# Designing a minibinder against a Nitrososphaera universal stress protein

The binder covers the last β-strand of a universal stress protein from Nitrososphaera sp., along with the largely hydrophobic helix and loop surfaces on either side. All structures and binding effects described here come from computation, not experiment.

Target sequence: MKRPYTILVAVDQSENAKRALKTAIWLAKSTGARLIAVHVVPPPPVAEGVAPTTLERLEKAYLSMGSRILADLAWEAGTKHGFKIETLLETGDAREKILAAAKENSADIIVIGSRGMGRIGRLLLGSVSQSVVQNARIPVLVVK

Starting binder, 65 residues: MSELLEVLAKAARENGVILKVGDVIFVNPEDVTGEESEELKERLGKPLPPFTPRSVAEVLEDDDD

The two are predicted to dock like this:
Amino acid sequence: MKRPYTILVAVDQSENAKRALKTAIWLAKSTGARLIAVHVVPPPPVAEGVAPTTLERLEKAYLSMGSRILADLAWEAGTKHGFKIETLLETGDAREKILAAAKENSADIIVIGSRGMGRIGRLLLGSVSQSVVQNARIPVLVVK
Amino acid sequence: MSELLEVLAKAARENGVILKVGDVIFVNPEDVTGEESEELKERLGKPLPPFTPRSVAEVLEDDDD
């Protein structure tokens, strides 16, 4: 049996990411694809004089926030769009982790918002979406 | 894959700003000004054909191997 298509959508709390998720759900419904929503938590900022136990608590807080973002989006997808999404939480550099997650999950398409919460400058693309467009080996849709 | 790409092209026309297929990176002319397109070319280092049904269809035909 041919495996279903897999769509990977990169999400955060931004309105661009929410619009990207809505489009990805539509694609998944239209094609029978499974949909994986990935969120990448950045490492906490390193600060001089911060105790190791404080850094551990900060990392845990960042992961808890990331888990809540994904849980809220999965709840919304189910209740508002009638669609069950899979979620994936990663830590590290979003530019690298989104591409890695796509490869590791055999994604056929990446969907991503034009900008995200870590956006630098006022250009149409943020640094994460630009890197994904430049480096992905599968189709990429950037949603407005 | 052809069917997936057709649905993707439809989503791109309705909600997309940029669509990458293979090595080609399209921009949606309804959402990207000429100035923004030139800035994207500098950042991406590639010619950026407009996202039109004809230009996307040509790429899809080449992928039917």

Each candidate is made from the best design so far, called the parent sequence, and compared with it. Residues belong to the binder unless labelled as the target's.

## Leu4 to Phe, Val7 to Ala, Val17 to Ile, Asp31 to Glu

In the first helix, Leu4 touches target Tyr5, Thr31 and Ile109, and Val7 touches target Trp26 and Thr31. Strand residue Val17 pairs with target Val142, while loop residue Asp31 forms a salt bridge with target Lys144.

Together, the mutations are predicted to strengthen binding and are carried forward. Ile17 additionally reaches target Leu123 and Glu31 keeps the salt bridge, although Phe4 loses target Ile109 and Ala7 loses target Thr31. The extra hydrophobic contact may contribute.

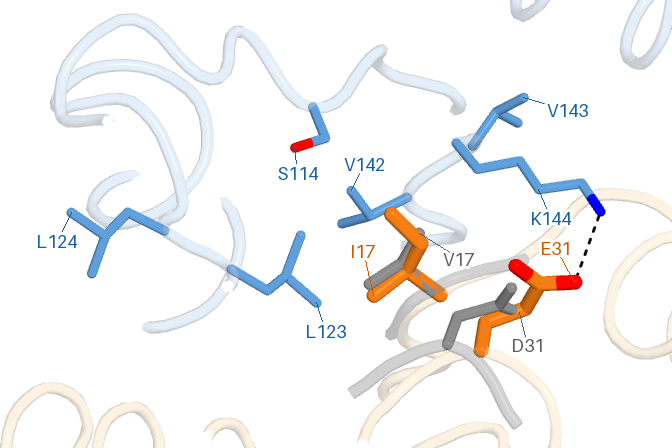
Val17 to Ile and Asp31 to Glu near target Leu123 and Lys144, with old side chains gray, new ones orange and target residues blue. Throughout, dashed lines are the polar contacts of just the one model drawn; only those that persist from model to model count as bonds in the text.

## Ala7 to Asp, Glu36 to Arg, Arg43 to Asn, Leu44 to Met

Ala7 rests against target Trp26. In the second helix, Glu36 contacts target Arg122 and Leu123, Arg43 hydrogen-bonds to target Leu125, Gln130 and Gln134, and Leu44 lies on that same patch.

This candidate is far inferior by the score and cannot be placed reliably on the target. Shortening Arg43 or putting charge against an aromatic ring could be responsible.

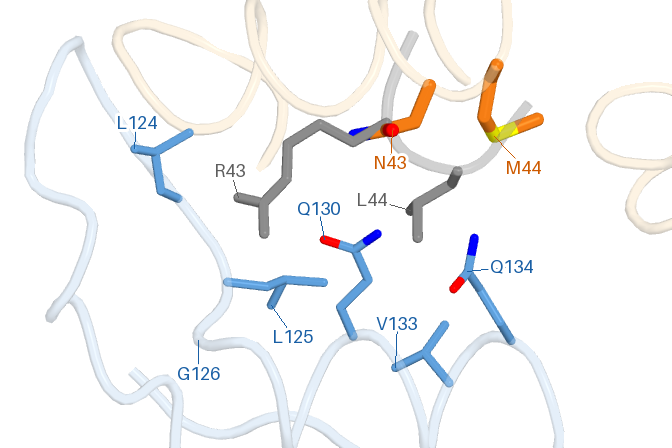
Arg43 to Asn and Leu44 to Met, overlaid on the parent's pose near target Leu125, Gln130 and Gln134.

## Phe4 to Ile, Ala7 to Tyr, Asn15 to Asp, Lys20 to Trp

Phe4 contacts target Tyr5 and Thr31, Ala7 target Trp26, and Asn15 target Thr23 and Lys144. From the strand, Lys20 hydrogen-bonds to the backbone of target Val133, Gln134 and Ala136.

Predicted binding weakens sharply, and no dependable complex emerges. Tryptophan probably cannot replace lysine's bonds at the end of the target helix, though the other mutations may also matter.

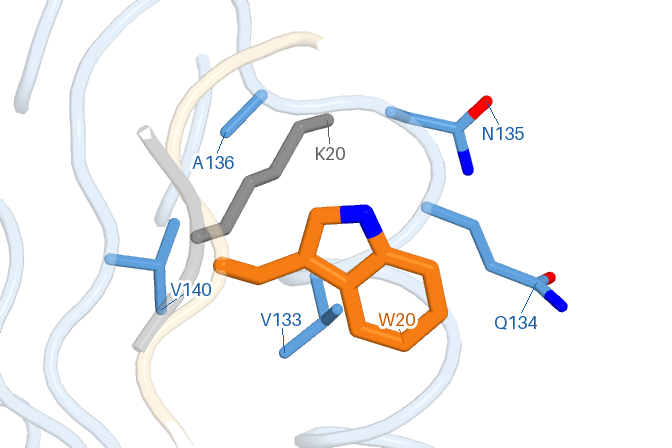
Lys20 to Trp beside target Val133, Gln134 and Ala136.

## Phe4 to Tyr, Ile17 to Glu

Phe4 sits against target Tyr5 and Thr31, and Ile17 against target Leu123 and Lys144.

The pair is predicted to weaken binding greatly, leaving the binder's position uncertain. Both mutations add polar groups that may be costly to bury.

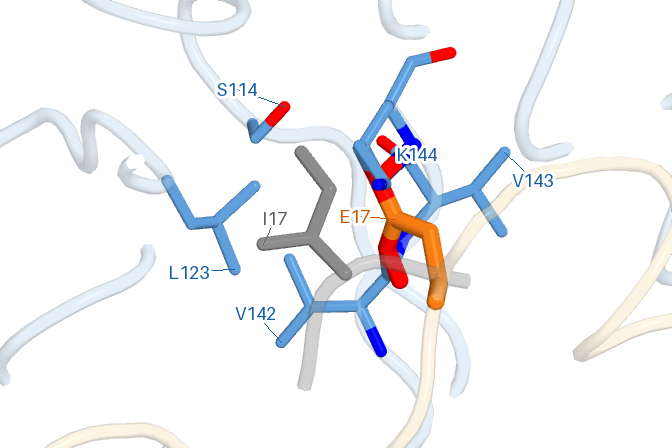
Ile17 to Glu near target Leu123, Val142 and Lys144.

## Met1 to Pro, Ile17 to Asp

The terminal Met1 touches target Tyr5, while Ile17 pairs with target Val142 and touches target Leu123 and Lys144.

By the score the result is far inferior, with no trustworthy pose. A second setback involving an acid at position 17 suggests a hydrophobic preference there, despite the nearby target lysine.

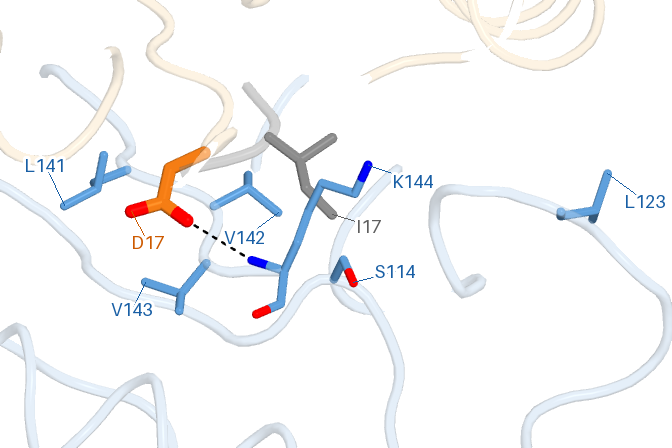
Ile17 to Asp near target Leu123, Val142 and Lys144.

## Leu8 to Ile, Ile18 to Leu, Leu19 to Ile, Pro49 to Lys

Helix residue Leu8 meets target Ile109. On the strand, Ile18 contacts target Leu125 and Val142, and Leu19 target Leu141. Pro49 has no stable target partner.

The candidate is superior by the score and becomes the parent sequence. Those contacts persist, Leu18 and Leu44 both reach target Val133, and Ala11 shifts from target Trp26 to Leu27. Reshaping these side chains while keeping them hydrophobic may improve the fit.

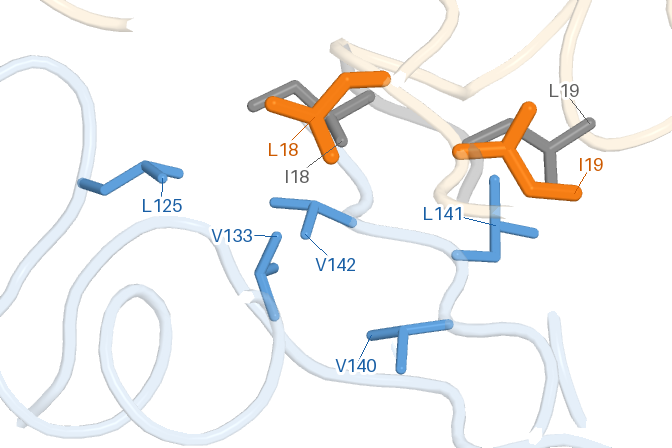
Ile18 to Leu and Leu19 to Ile against target Leu125, Val133 and Leu141.

## Leu5 to Phe, Val59 to Ala

Neither Leu5 in the first helix nor Val59 in the third touches the target consistently.

These mutations are predicted to strengthen binding, and both are kept. Phe5 takes over from Met1 against target Tyr5, and Phe4 gains target Ala33. Aromatic packing is a plausible reason, although Ala59 is not tested separately.

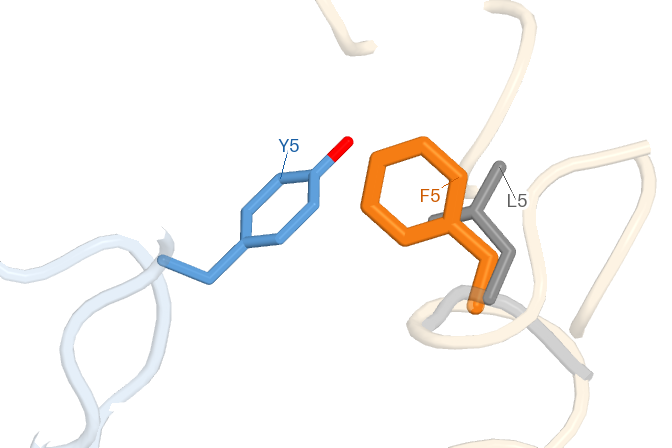
Leu5 to Phe beside target Tyr5.

## Ser2 to Asp, Glu3 to Gln, Glu36 to Asp, Leu40 to Gln

Ser2, Glu3 and Glu36 only graze target Tyr5, Thr31 and Leu124, respectively. In the second helix, Leu40 covers target Leu124 and Leu125.

Modelled binding weakens. Asp2 gains a hydrogen bond to target Tyr5, but Gln40 loses target Leu125, and the reduced hydrophobic cover may outweigh that gain.

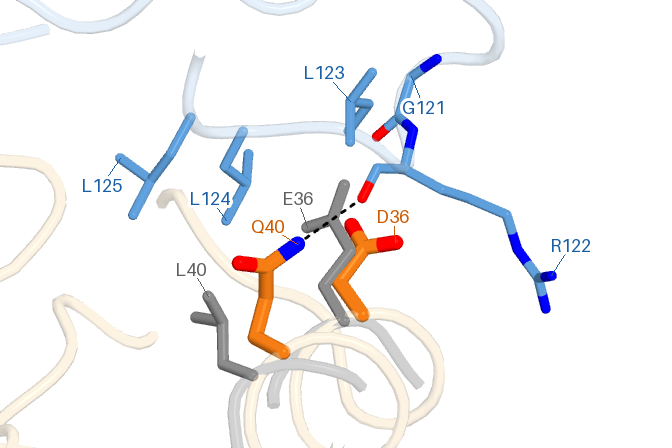
Leu40 to Gln and Glu36 to Asp near target Arg122, Leu124 and Leu125.

## Glu14 to Tyr, Ile19 to Val, Lys20 to Arg, Leu44 to Ala

The Glu14 backbone bonds to target Lys144, Ile19 touches target Leu141, and Lys20 bonds to target Val133 and Ala136. Leu44 spans target Leu125, Gln130, Val133 and Gln134.

A large loss of binding is predicted, without a reliable structure. Trimming positions 19 and 44 may leave the interface underpacked.

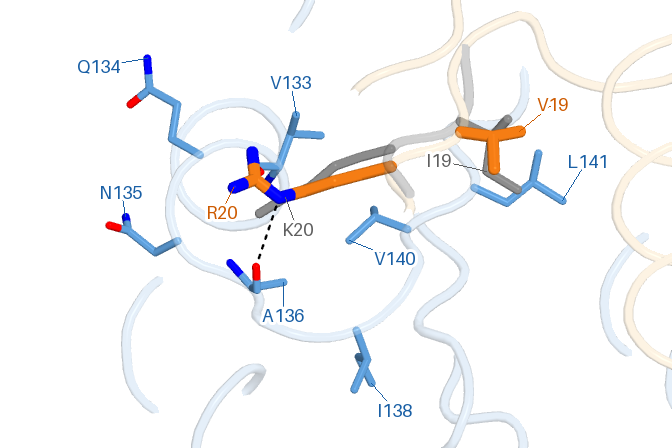
Lys20 to Arg and Ile19 to Val near target Val133, Ala136 and Leu141.

## Ala11 to Ile, Asn15 to Leu, Leu18 to Ile

Ala11 touches target Leu27, Asn15 shares a backbone hydrogen bond with target Lys144, and Leu18 contacts target Leu125, Val133 and Val142.

This combination scores as far inferior. Ile18 keeps its partners, but Ile11 moves to target Thr23 and Trp26, Leu15 meets target Thr23, and positions 14 and 15 lose their bonds to target Lys144. Added bulk may displace the first helix.

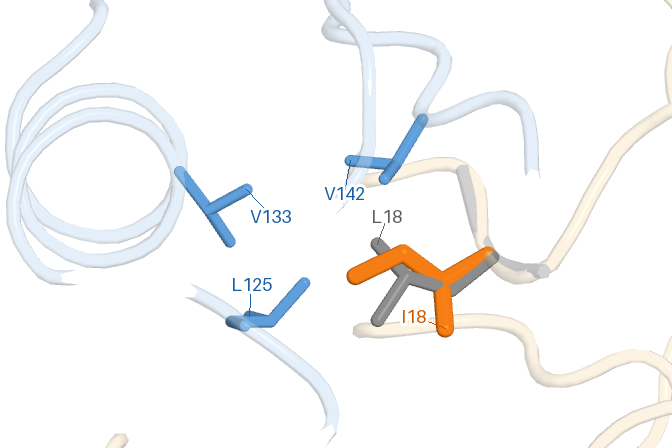
Leu18 to Ile among target Leu125, Val133 and Val142.

## Phe5 to Asp, Gly16 to Glu, Leu18 to Ile

Phe5 lies on target Tyr5, loop residue Gly16 skims target Leu141 through Lys144, and Leu18 touches target Leu125, Val133 and Val142.

Binding is predicted to weaken greatly. Although Glu16 hydrogen-bonds to target Thr23 and presses on the target strand, Asp5 loses target Tyr5 and Ile18 loses target Val133. Lost packing and a crowded charge are both possible causes.

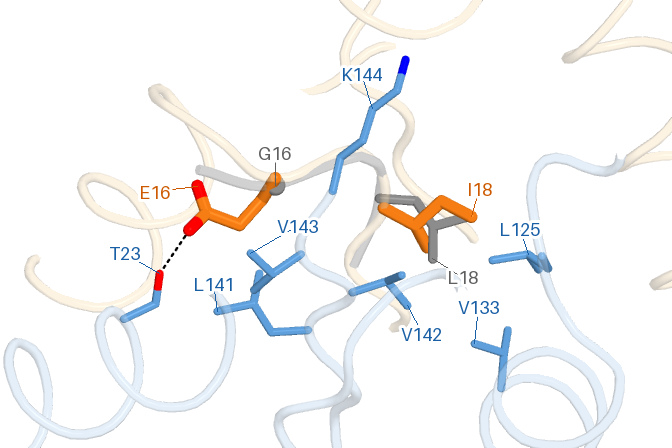
Leu18 to Ile and Gly16 to Glu near target Thr23, Val133 and Val142.

## Ala11 to Gly, Ile17 to Val, Lys20 to Arg

Ala11 meets target Leu27, the Ile17 side chain touches target Leu124, Val143 and Lys144, and Lys20 bonds to target Val133 and Ala136.

Predicted binding is essentially unchanged, so the parent sequence stays. Arg20 adds a bond to the backbone of target Ile138, perhaps offsetting Gly11's loss of target Leu27 and Val17's loss of target Val143.

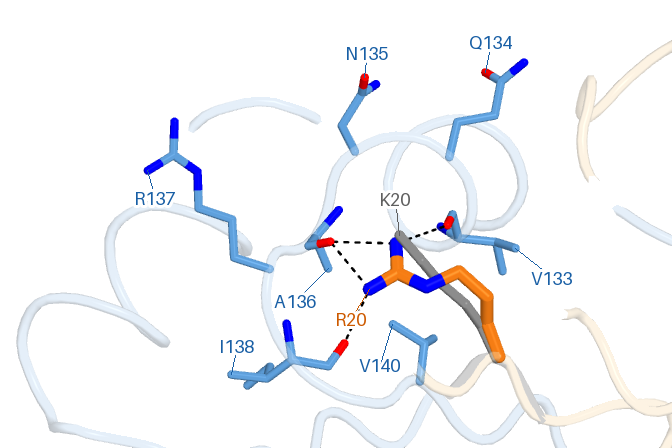
Lys20 to Arg beside target Val133, Ala136 and Ile138.

## Phe4 to Leu, Ala12 to Gln, Glu14 to Gln, Leu40 to Ile

Phe4 nestles among target Tyr5, Ile7, Thr31 and Ala33, and Ala12 brushes target Leu141. Glu14 bonds to target Lys144, and Leu40 covers target Leu124 and Leu125.

The score rates this candidate far inferior. Leu4 retains only target Tyr5, Ile40 only target Leu124, and neither glutamine makes lasting contact. Thinner packing on both flanks probably contributes.

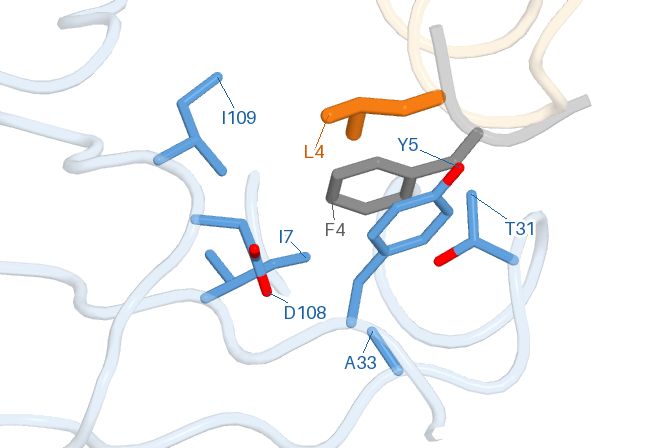
Phe4 to Leu among target Tyr5, Ile7, Thr31 and Ala33.

## Glu3 to Gln, Ala7 to Leu, Ala11 to Phe, Glu36 to Asp

Ala7 and Ala11 face target Trp26 and Leu27, while Glu3 and Glu36 lightly touch target Thr31 and Leu124.

The set is predicted to weaken binding. Leu7 moves to target Ser30 and Thr31, and Phe11 covers target Trp26 and Leu27, but Phe4, Lys10 and Glu14 each lose contact with a partner. The larger side chains may push the helix out of position.

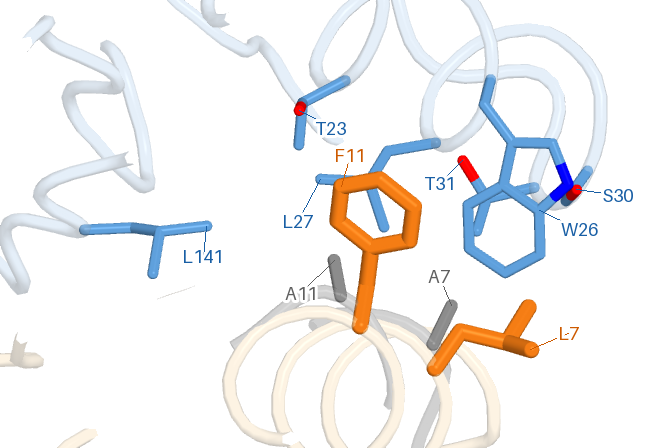
Ala11 to Phe and Ala7 to Leu against target Trp26, Leu27, Ser30 and Thr31.

## Phe4 to Trp, Leu18 to Thr

Phe4 occupies the patch around target Tyr5 and Ala33, and Leu18 lies against target Leu125, Val133 and Val142.

Computed binding is much weaker, and the arrangement of the complex is uncertain. Tryptophan may be too large for its site, or threonine too small and polar.

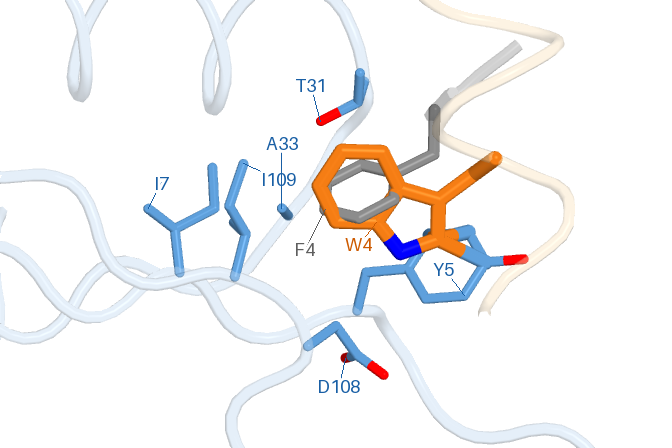
Phe4 to Trp near target Tyr5, Thr31, Ala33 and Ile109.

## Ala9 to Val, Gly16 to Ala, Ser55 to Glu

Helix residues Ala9 and Ser55 make no persistent target contact, and Gly16 just grazes the target strand.

The candidate is superior by the score and is kept. Ala16 settles on target Leu141 and Asn15 regains target Thr23, although Phe5 loses target Tyr5, Glu14 target Lys144, and Ile17 target Val143. The new methyl group may fill a small gap, but Val9 and Glu55, still without steady contacts, could help indirectly.

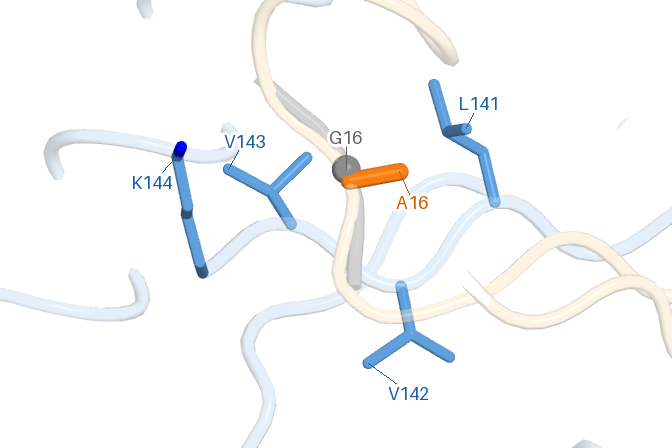
Gly16 to Ala beside target Leu141 through Lys144.

## The final design

This last candidate is the best overall, far superior to the start by the score and with a confidently predicted interface.

Final sequence: MSEFFEAIVKAARENAILIKVGDVIFVNPEEVTGEESEELKERLGKPLKPFTPREVAEALEDDDD

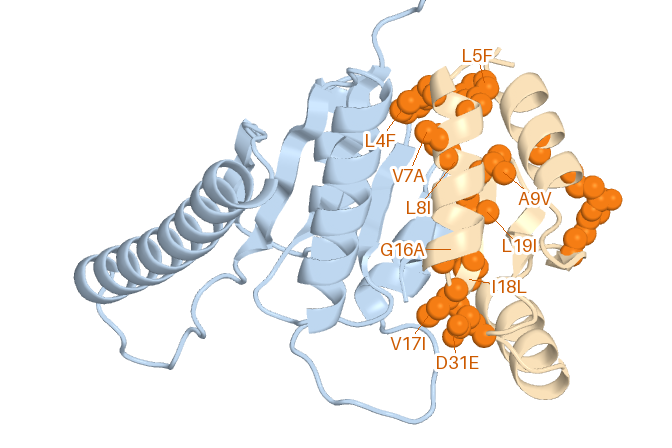
The final complex, with the target pale blue, the binder pale orange and side chains that differ from the start as orange spheres.

## What this target wants from a binder

The predictions favor a strand at positions 17 to 20 that pairs with the backbone of target Val140 and Val142. Ile17, Leu18 and Ile19 supply hydrophobic packing, while Lys20, or possibly arginine, bonds to the end of a target helix. Nearby, Asn15 and an acid at position 31 hold target Lys144.

On one flank, the models favor phenylalanine at position 4 and small residues at 7, 11 and 16. On the other, Leu40 and Leu44 cover target Leu124, Leu125 and Val133, with Arg43 adding hydrogen bonds.

The predictions argue against acids at 16 or 17, bulk at 7 or 11, and smaller or polar replacements for the hydrophobic anchors. Because every candidate combines mutations, these preferences for individual positions remain inferences.